# A minibinder for a LytR/AlgR family response regulator

The binder covers an exposed β-strand edge and the neighbouring helices and loops of its target, a LytR/AlgR family response regulator transcription factor from Blautia. Such an edge offers free backbone groups that can hydrogen-bond to a partner strand. All structures and binding effects described here are computed, and none is measured.

Target sequence: MNIAICDDEILFTRELSSLLTHWAEKNDFSLTLYSYSNGDDLLTALRTIPVDLIFLDIIMPLLNGIDTAREIRSMGLTVPVIFLTSSREFALDSYDVKAFHYLLKPVNTLKLFSVMDDFF

Starting binder, 92 residues: SEKEITDEEIKKYIEESKKLIEEMIKKFPKEELIKALKIVREHVKKGGGGTITITSGKGGALEFPSLKNASPEQKKEYLKFLDEMIEEVEKQ

Structure prediction before any mutation:
């Protein structure tokens, strides 16, 4: 299972990776997590790496998460996207890119595990 | 503002990765660790953008740094290190 995480905050990316690792252990899964600090690096990777699920921060410098997700869809990719945000203000924008879920930061463990259980 | 990786930083990455792999030899199934190291090797060959974390359902995780901003020589050094570690794990 290949998961991409795109967030410009390294401490958050490490926290999310730790939570996903714990979920994988609880559910006897093996995950490969690819972490990117900006949308351009994620988009480049998606041309060569098969990814099954994307966690994508909305507020990022240069290319924000909504525009990143629009580019993902314009590439013909239908991979599920879970947006990460500190604010509910972006919920309507996430609808336009057919987001799978929308999570508020800081990420609640139970909410994250519920989203992961729904995906699997 | 991504900066080029210094020679001191690449040496630090190699030492940290080596320590982590040596700890995981005792905890991960041998075949799982070899598979993980091969995934990282291919990622570095393709440009090394982003950090890779590989989990086991049996616990534990391996984290490897982004080498996007490494020079070709620095990437070759890290790839040589990974090849050496794959060989060492295979001997276990």
């Amino acid at each position: 299972m290949n998961i991409a995480i795109c967030d410009d905050e390294i401490l958050f990316t490490r926290e999310l990776s730790s939570l996903l690792t714990h979920w994988a252990e609880k559910n006897d899964f093996s995950l490969t997590l690819y972490s990117y600090s900006n949308g351009d690096d994620l988009l480049t990777a998606l041309r060569t790496i098969p990814v099954d699920l994307i966690f994508l921060d909305i507020i990022m410098p240069l290319l924000n998460g909504i525009d990143t997700a629009r580019e993902i869809r314009s590439m013909g990719l239908t991979v599920p996207v879970i947006f990460l945000t500190s604010s509910r203000e972006f919920a309507l924008d996430s609808y336009d890119v057919k987001a799978f879920h929308y999570l508020l930061k800081p990420v609640n463990t139970l909410k994250l595990f519920s989203v992961m259980d729904d995906f699997f | 503002s991504e900066k080029e990786i210094t020679d001191e930083e690449i040496k630090k990455y190699i030492e940290e990765s080596k320590k982590l792999i040596e700890e995981m030899i005792k905890k991960f199934p041998k075949e799982e660790l070899i598979k993980a190291l091969k995934i990282v090797r291919e990622h570095v060959k393709k440009g090394g953008g982003g950090t890779i974390t590989i989990t086991s359902g049996k616990g534990g995780a391996l984290e490897f740094p982004s080498l996007k901003n490494a020079s070709p020589e620095q990437k070759k050094e890290y790839l040589k290190f990974l090849d050496e570690m794959i060989e060492e794990v295979e001997k276990q």

In the starting model, the binder's first strand pairs with this edge. Binder Thr51, Thr53 and Thr55 make backbone hydrogen bonds with target Ser35, Leu33 and Leu31, respectively, and binder Gly57 extends the pairing to target Phe29. Binder His43 and Ile52 rest against target Tyr34, while binder Lys68 forms a salt bridge with target Asp41.

Each round makes a substitution in the parent sequence, meaning the best binder so far, and is judged against it.

## Round 1: Asparagine in place of Ser56

With asparagine in place of Ser56, the binder is predicted to bind about as strongly as the parent sequence. Either residue at this loop position only grazes target Phe29 and Ser30. Nearby, binder Ile52 gains contact with target Thr32, while binder Thr55 loses its contact with target Thr21 and a hydrogen bond to the target Leu31 backbone. These changes may offset one another, and the parent sequence stays.

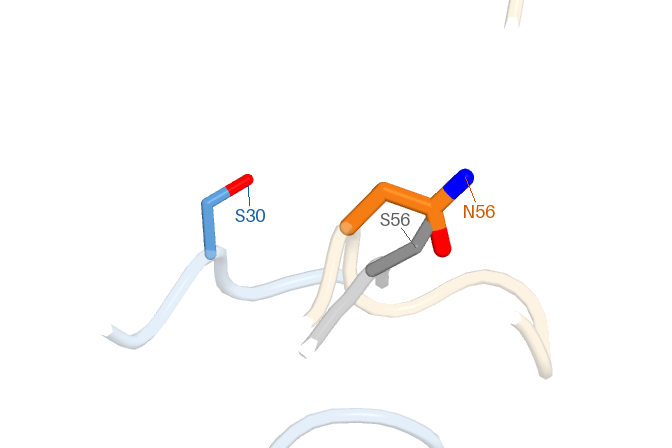
Asparagine in place of Ser56 is shown near target Ser30, with the old side chain gray, the new one orange and the target blue. Each close-up shows one of several predicted models, with close polar atoms joined by dashes; the discussion ignores those that don't recur across predictions.

## Round 2: Glutamine in place of Lys11

With glutamine in place of Lys11, predicted affinity holds steady. The substitution removes a positive charge from the binder's first helix, where neither residue keeps contact with the target. That probably explains the indifference, and Lys11 stays.

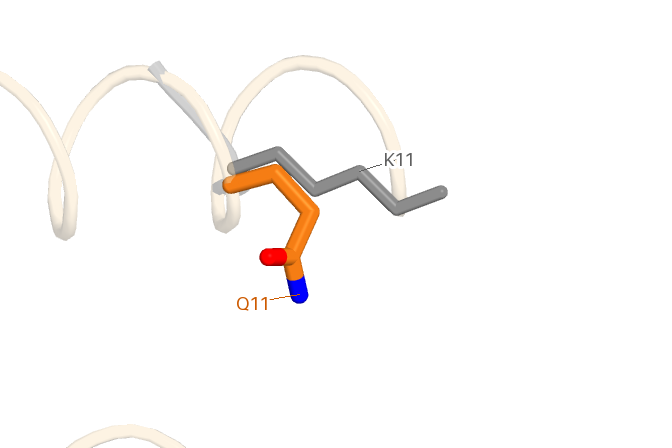
Glutamine replaces Lys11, with no target residue near enough to draw.

## Round 3: Serine in place of Ala61

When serine takes the place of Ala61, modelled binding suffers. Alanine sits on the binder's second strand and just brushes target Thr21. The serine variant cannot be placed reliably on the target, so its contacts are unknown. A polar hydroxyl may be less welcome here than a plain methyl group. Ala61 is retained.

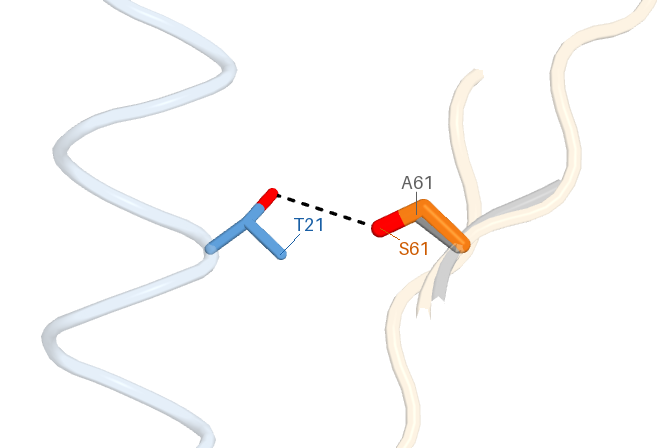
Serine in place of Ala61 appears with target Thr21.

## Round 4: Serine in place of Thr53

The binder with serine in place of Thr53 is expected to bind more weakly than the parent sequence. In the middle of the first strand, threonine both pairs with the backbone of target Leu33 and packs against that residue. Serine yields no trustworthy model of the complex. It lacks threonine's methyl group and the β-branching that favors strands, and either loss could matter. Thr53 stays.

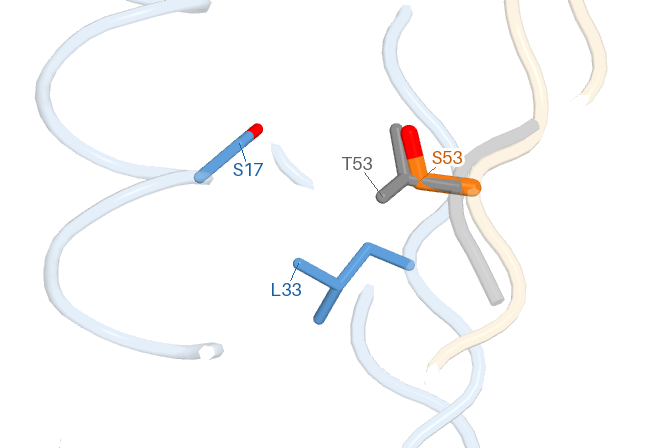
Serine in place of Thr53 appears with target Ser17 and Leu33.

## Round 5: Isoleucine in place of Leu79

With isoleucine in place of Leu79, computed affinity is about level. Neither hydrophobic residue engages the target from this position in the third helix. Binder Ile52 picks up contact with target Thr32 without evident benefit, and the substitution is set aside.

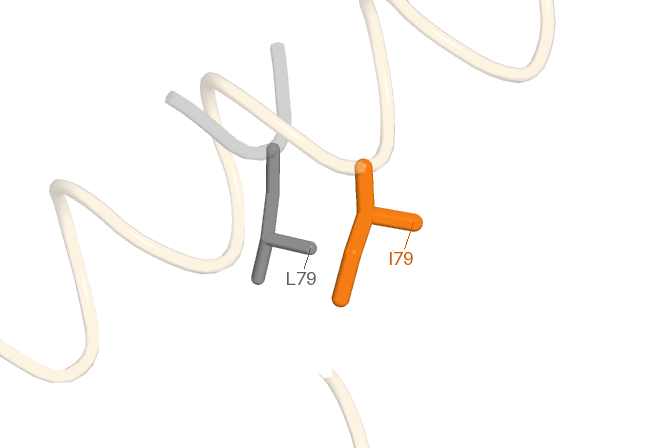
Isoleucine replaces Leu79, too far from the target for any of its residues to appear.

## Round 6: Lysine in place of Glu2

As for lysine in place of Glu2, predicted binding is essentially unaffected. This reverses a charge in the loop at the binder's amino terminus, but neither side chain has a lasting target contact. The parent sequence is unchanged.

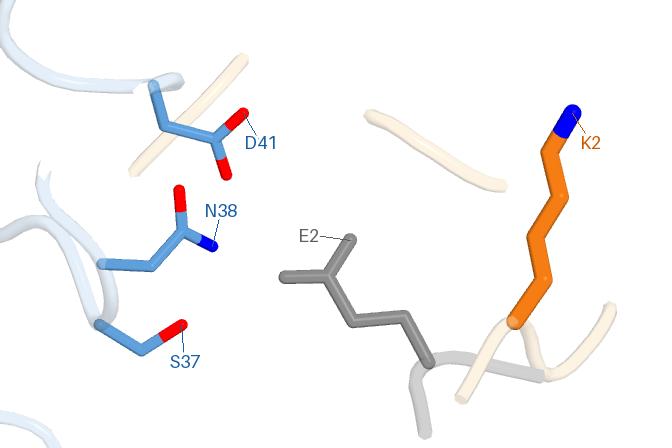
Lysine in place of Glu2 appears with target Ser37, Asn38 and Asp41.

## Round 7: Tyrosine in place of Gly59

Tyrosine in place of Gly59 gives a binder predicted to hold about as strongly as the parent sequence. The loop glycine lightly touches target Glu25, whereas the much larger tyrosine finds no stable partner. Binder Ile52 and Lys58 gain contacts with target Thr32 and Asp28, respectively, but bring no clear advantage. Gly59 stays.

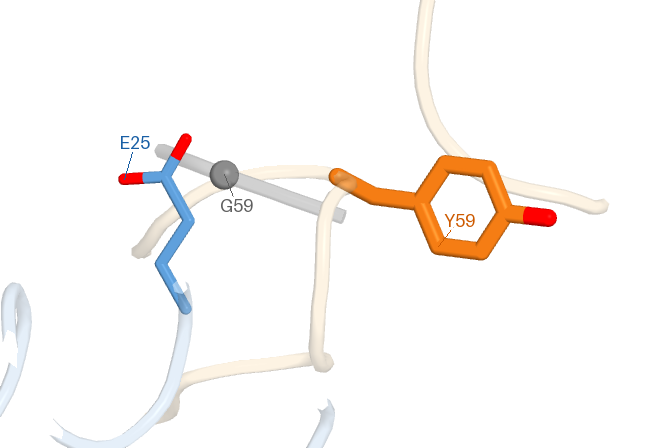
Tyrosine in place of Gly59 appears with target Glu25.

## Round 8: Alanine in place of Gly50

With alanine in place of Gly50, predicted affinity goes up sharply. In the loop just before the first strand, glycine only skims target Ser35 and Tyr36. Alanine packs against both Tyr34 and Tyr36 of the target.

Its methyl group offers nonpolar surface that suits aromatic neighbours. Alanine also allows fewer backbone conformations than glycine, which may lower the cost of ordering the loop. Ala50 enters the parent sequence.

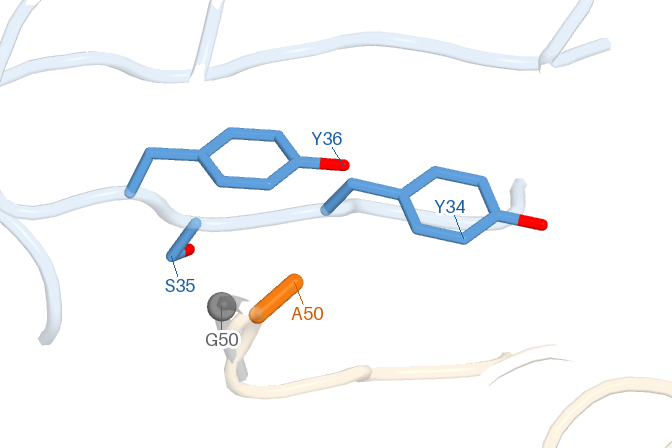
Alanine in place of Gly50 appears with target Tyr34, Ser35 and Tyr36.

## Round 9: Asparagine in place of Ser56

When asparagine takes the place of Ser56, now alongside Ala50, modelled binding improves. The loop residue still makes only glancing contact with target Phe29 and Ser30. Its binder neighbour Thr55 gains packing against target Leu31 and gives up a hydrogen bond to that residue's backbone.

These contacts do not clearly explain the gain. The same substitution is neutral in round 1, which suggests that its effect depends on the surrounding sequence. Asn56 is carried forward.

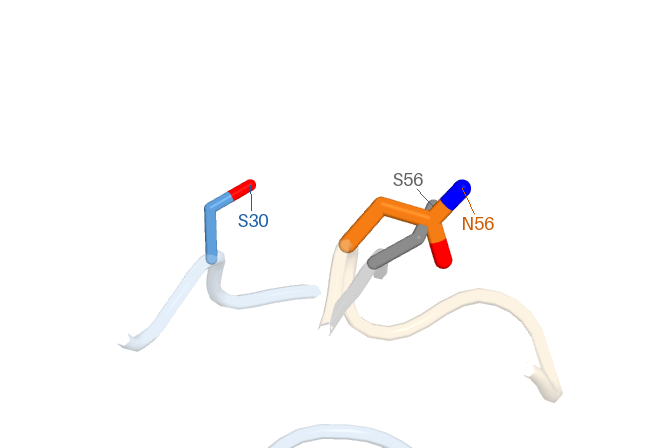
Asparagine in place of Ser56 appears with target Ser30.

## Round 10: Glutamine in place of Gly57

With glutamine in place of Gly57, the binder is predicted to bind more weakly than the parent sequence. Glycine pairs with the backbone of target Phe29. Glutamine instead lies against target Asp28 and hydrogen-bonds to its backbone, while binder Thr55 trades its packing on target Leu31 back for a hydrogen bond.

Glycine may permit a loop shape that completes the strand pairing, and the new contacts apparently do not compensate for losing it. Gly57 stays.

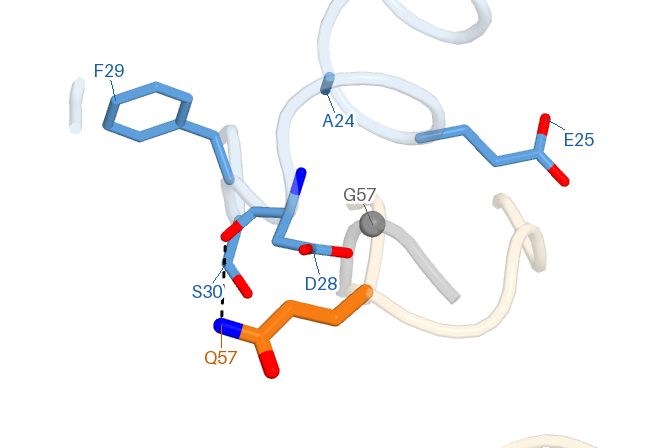
Glutamine in place of Gly57 appears with target Ala24, Glu25, Asp28, Phe29 and Ser30.

## Round 11: Leucine in place of Gly49

With leucine in place of Gly49, computed affinity goes up. The loop glycine hardly reaches target Ser35, but leucine settles against target Tyr36, Asp41 and Thr44. Binder Lys46 also gains contact with target Thr48.

The larger nonpolar side chain probably buries surface between the target's strand and the adjoining helix, where even polar residues offer carbon atoms to pack against. Leu49 joins the parent sequence.

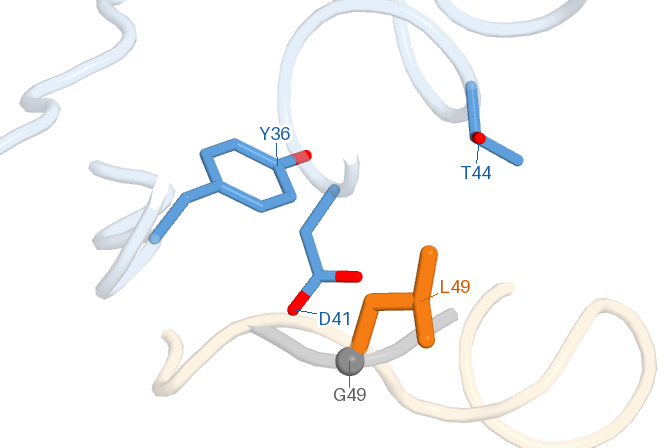
Leucine in place of Gly49 appears with target Tyr36, Asp41 and Thr44.

## Round 12: Valine in place of Ile52

As for valine in place of Ile52, predicted binding is largely unaffected. Both are nonpolar, β-branched residues suited to the first strand, and both lean on target Tyr34, so isoleucine's extra carbon seems dispensable. Binder Lys46 adds a hydrogen bond to the target Thr48 backbone, and binder Ala50 adds contact with target Ser35, without a net gain. Ile52 stays.

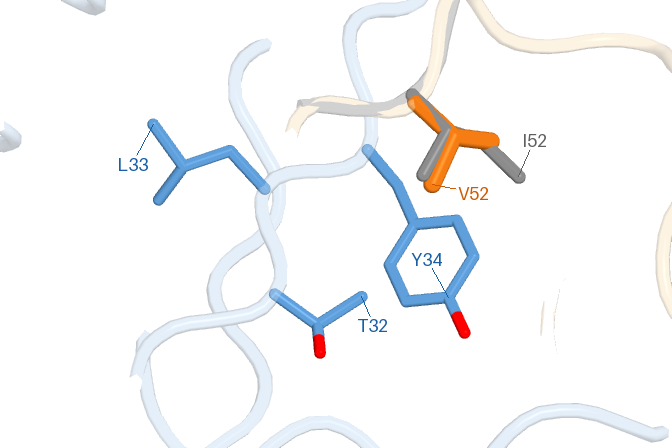
Valine in place of Ile52 appears with target Thr32, Leu33 and Tyr34.

## Round 13: Tyrosine in place of Ile54

The binder with tyrosine in place of Ile54 is expected to bind about as strongly as the parent sequence. On the first strand, isoleucine's packing against target Thr32 gives way to a hydrogen bond between tyrosine and target Ser30. The backbone of binder Thr55 also bonds to that serine. The polar gains may balance the lost packing, and Ile54 is retained.

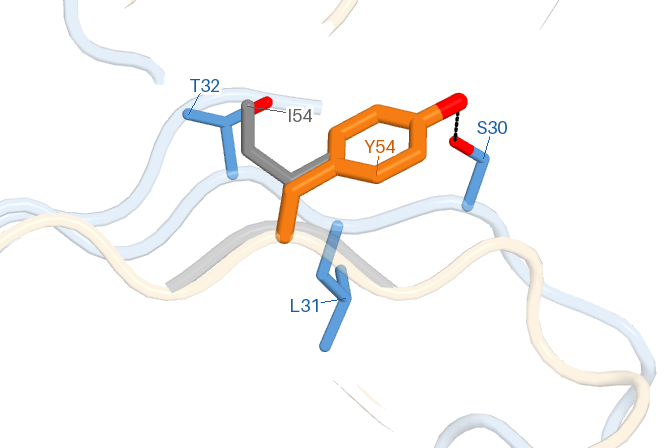
Tyrosine in place of Ile54 appears with target Ser30, Leu31 and Thr32.

## Round 14: Valine in place of Ala50

With valine in place of Ala50, predicted affinity goes down steeply. Valine loses alanine's contact with target Tyr34, lies against target Ser35, Tyr36 and Ser37, and pairs with the Ser35 backbone. Binder Ile39 and Leu49 now meet target Tyr34, but Leu49 leaves target Asp41 and Thr44, and binder Lys46 leaves target Thr48.

A branched side chain seems too wide for this loop position, shifting the binder away from the target helix. New contacts can thus accompany a much poorer design. Ala50 stays.

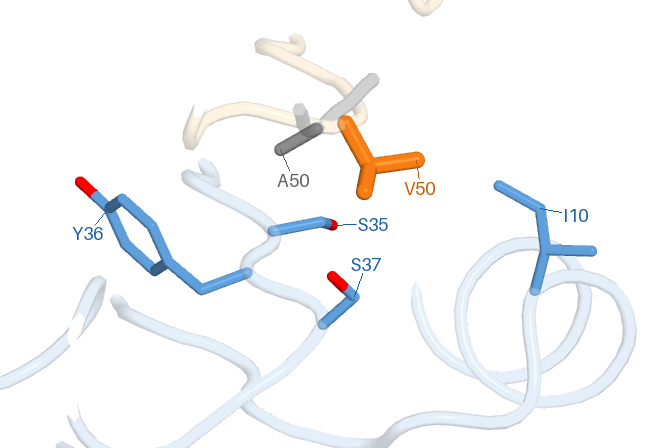
Valine in place of Ala50 appears with target Ile10, Ser35, Tyr36 and Ser37, with the old binder overlaid on the new pose.

## Round 15: Asparagine in place of Gly59

When asparagine takes the place of Gly59, modelled binding is about the same. Like tyrosine earlier, asparagine loses the loop's faint touch on target Glu25, while binder Lys58 gains contact with target Asp28. Position 59 appears tolerant, and glycine stays.

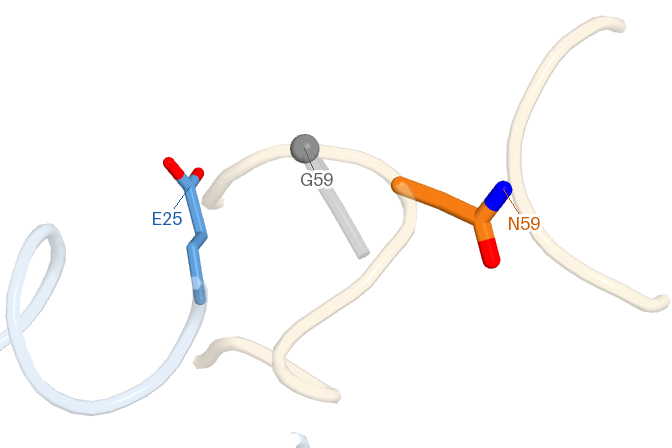
Asparagine in place of Gly59 appears with target Glu25.

## Round 16: Methionine in place of Ala50

With methionine in place of Ala50, the binder is predicted to bind more weakly than the parent sequence. Methionine keeps the contacts with target Tyr34 and Tyr36, and binder His43 gains a hydrogen bond to target Tyr34 and packing against target Ile49. However, binder Leu49 loses target Tyr36, and binder Lys46 loses target Thr48.

The longer side chain probably crowds its neighbours, although its flexibility may make it less disruptive than valine. Ala50 is retained.

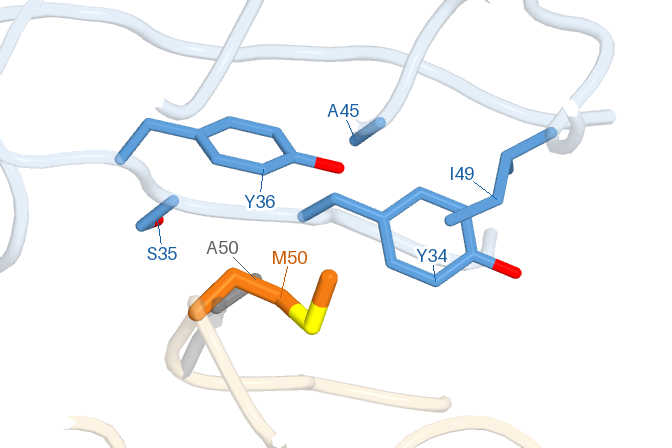
Methionine in place of Ala50 appears with target Tyr34, Ser35, Tyr36, Ala45 and Ile49.

## The resulting design

The best design is the one from round 11, carrying Leu49, Ala50 and Asn56. It is predicted to bind far better than the starting binder, and its interface is modelled with confidence.

Final sequence: SEKEITDEEIKKYIEESKKLIEEMIKKFPKEELIKALKIVREHVKKGGLATITITNGKGGALEFPSLKNASPEQKKEYLKFLDEMIEEVEKQ

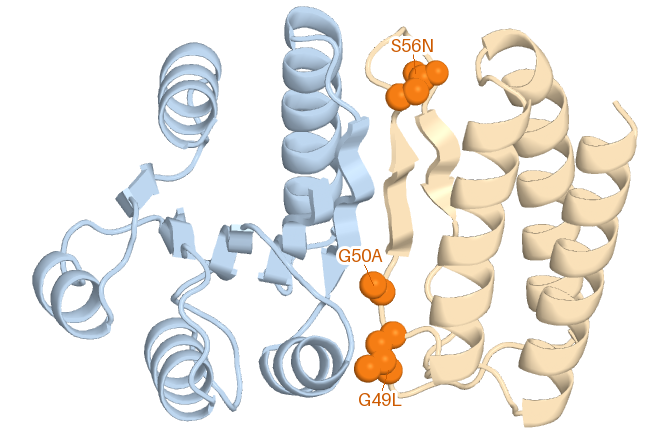
The whole final complex shows the target in pale blue, the binder in pale orange and the side chains that differ from the start as orange spheres.

## What this target wants from a binder

The predictions favor a strand that pairs with the target's edge from Phe29 to Ser35, using binder Thr51, Thr53, Thr55 and the following Gly57. Threonine is preferred to serine at binder position 53, and glycine to glutamine at 57. Position 52 accepts isoleucine or valine against target Tyr34, and position 54 accepts isoleucine or tyrosine. Binder Asn56 helps once Ala50 is present, for unclear reasons.

In the loop before that strand, the predictions favor a small nonpolar side chain beside a larger one: binder Ala50 against target Tyr34 and Tyr36, and binder Leu49 across target Tyr36, Asp41 and Thr44. Binder Lys46 meets target Thr48, and binder Lys68 bonds with target Ser37 and Asp41, though neither lysine is tested by substitution.

The substitutions tried at binder positions 2, 11, 59 and 79 offer no predicted benefit. Those to avoid are serine at 53 or 61, glutamine at 57, and bulkier residues at 50, especially valine.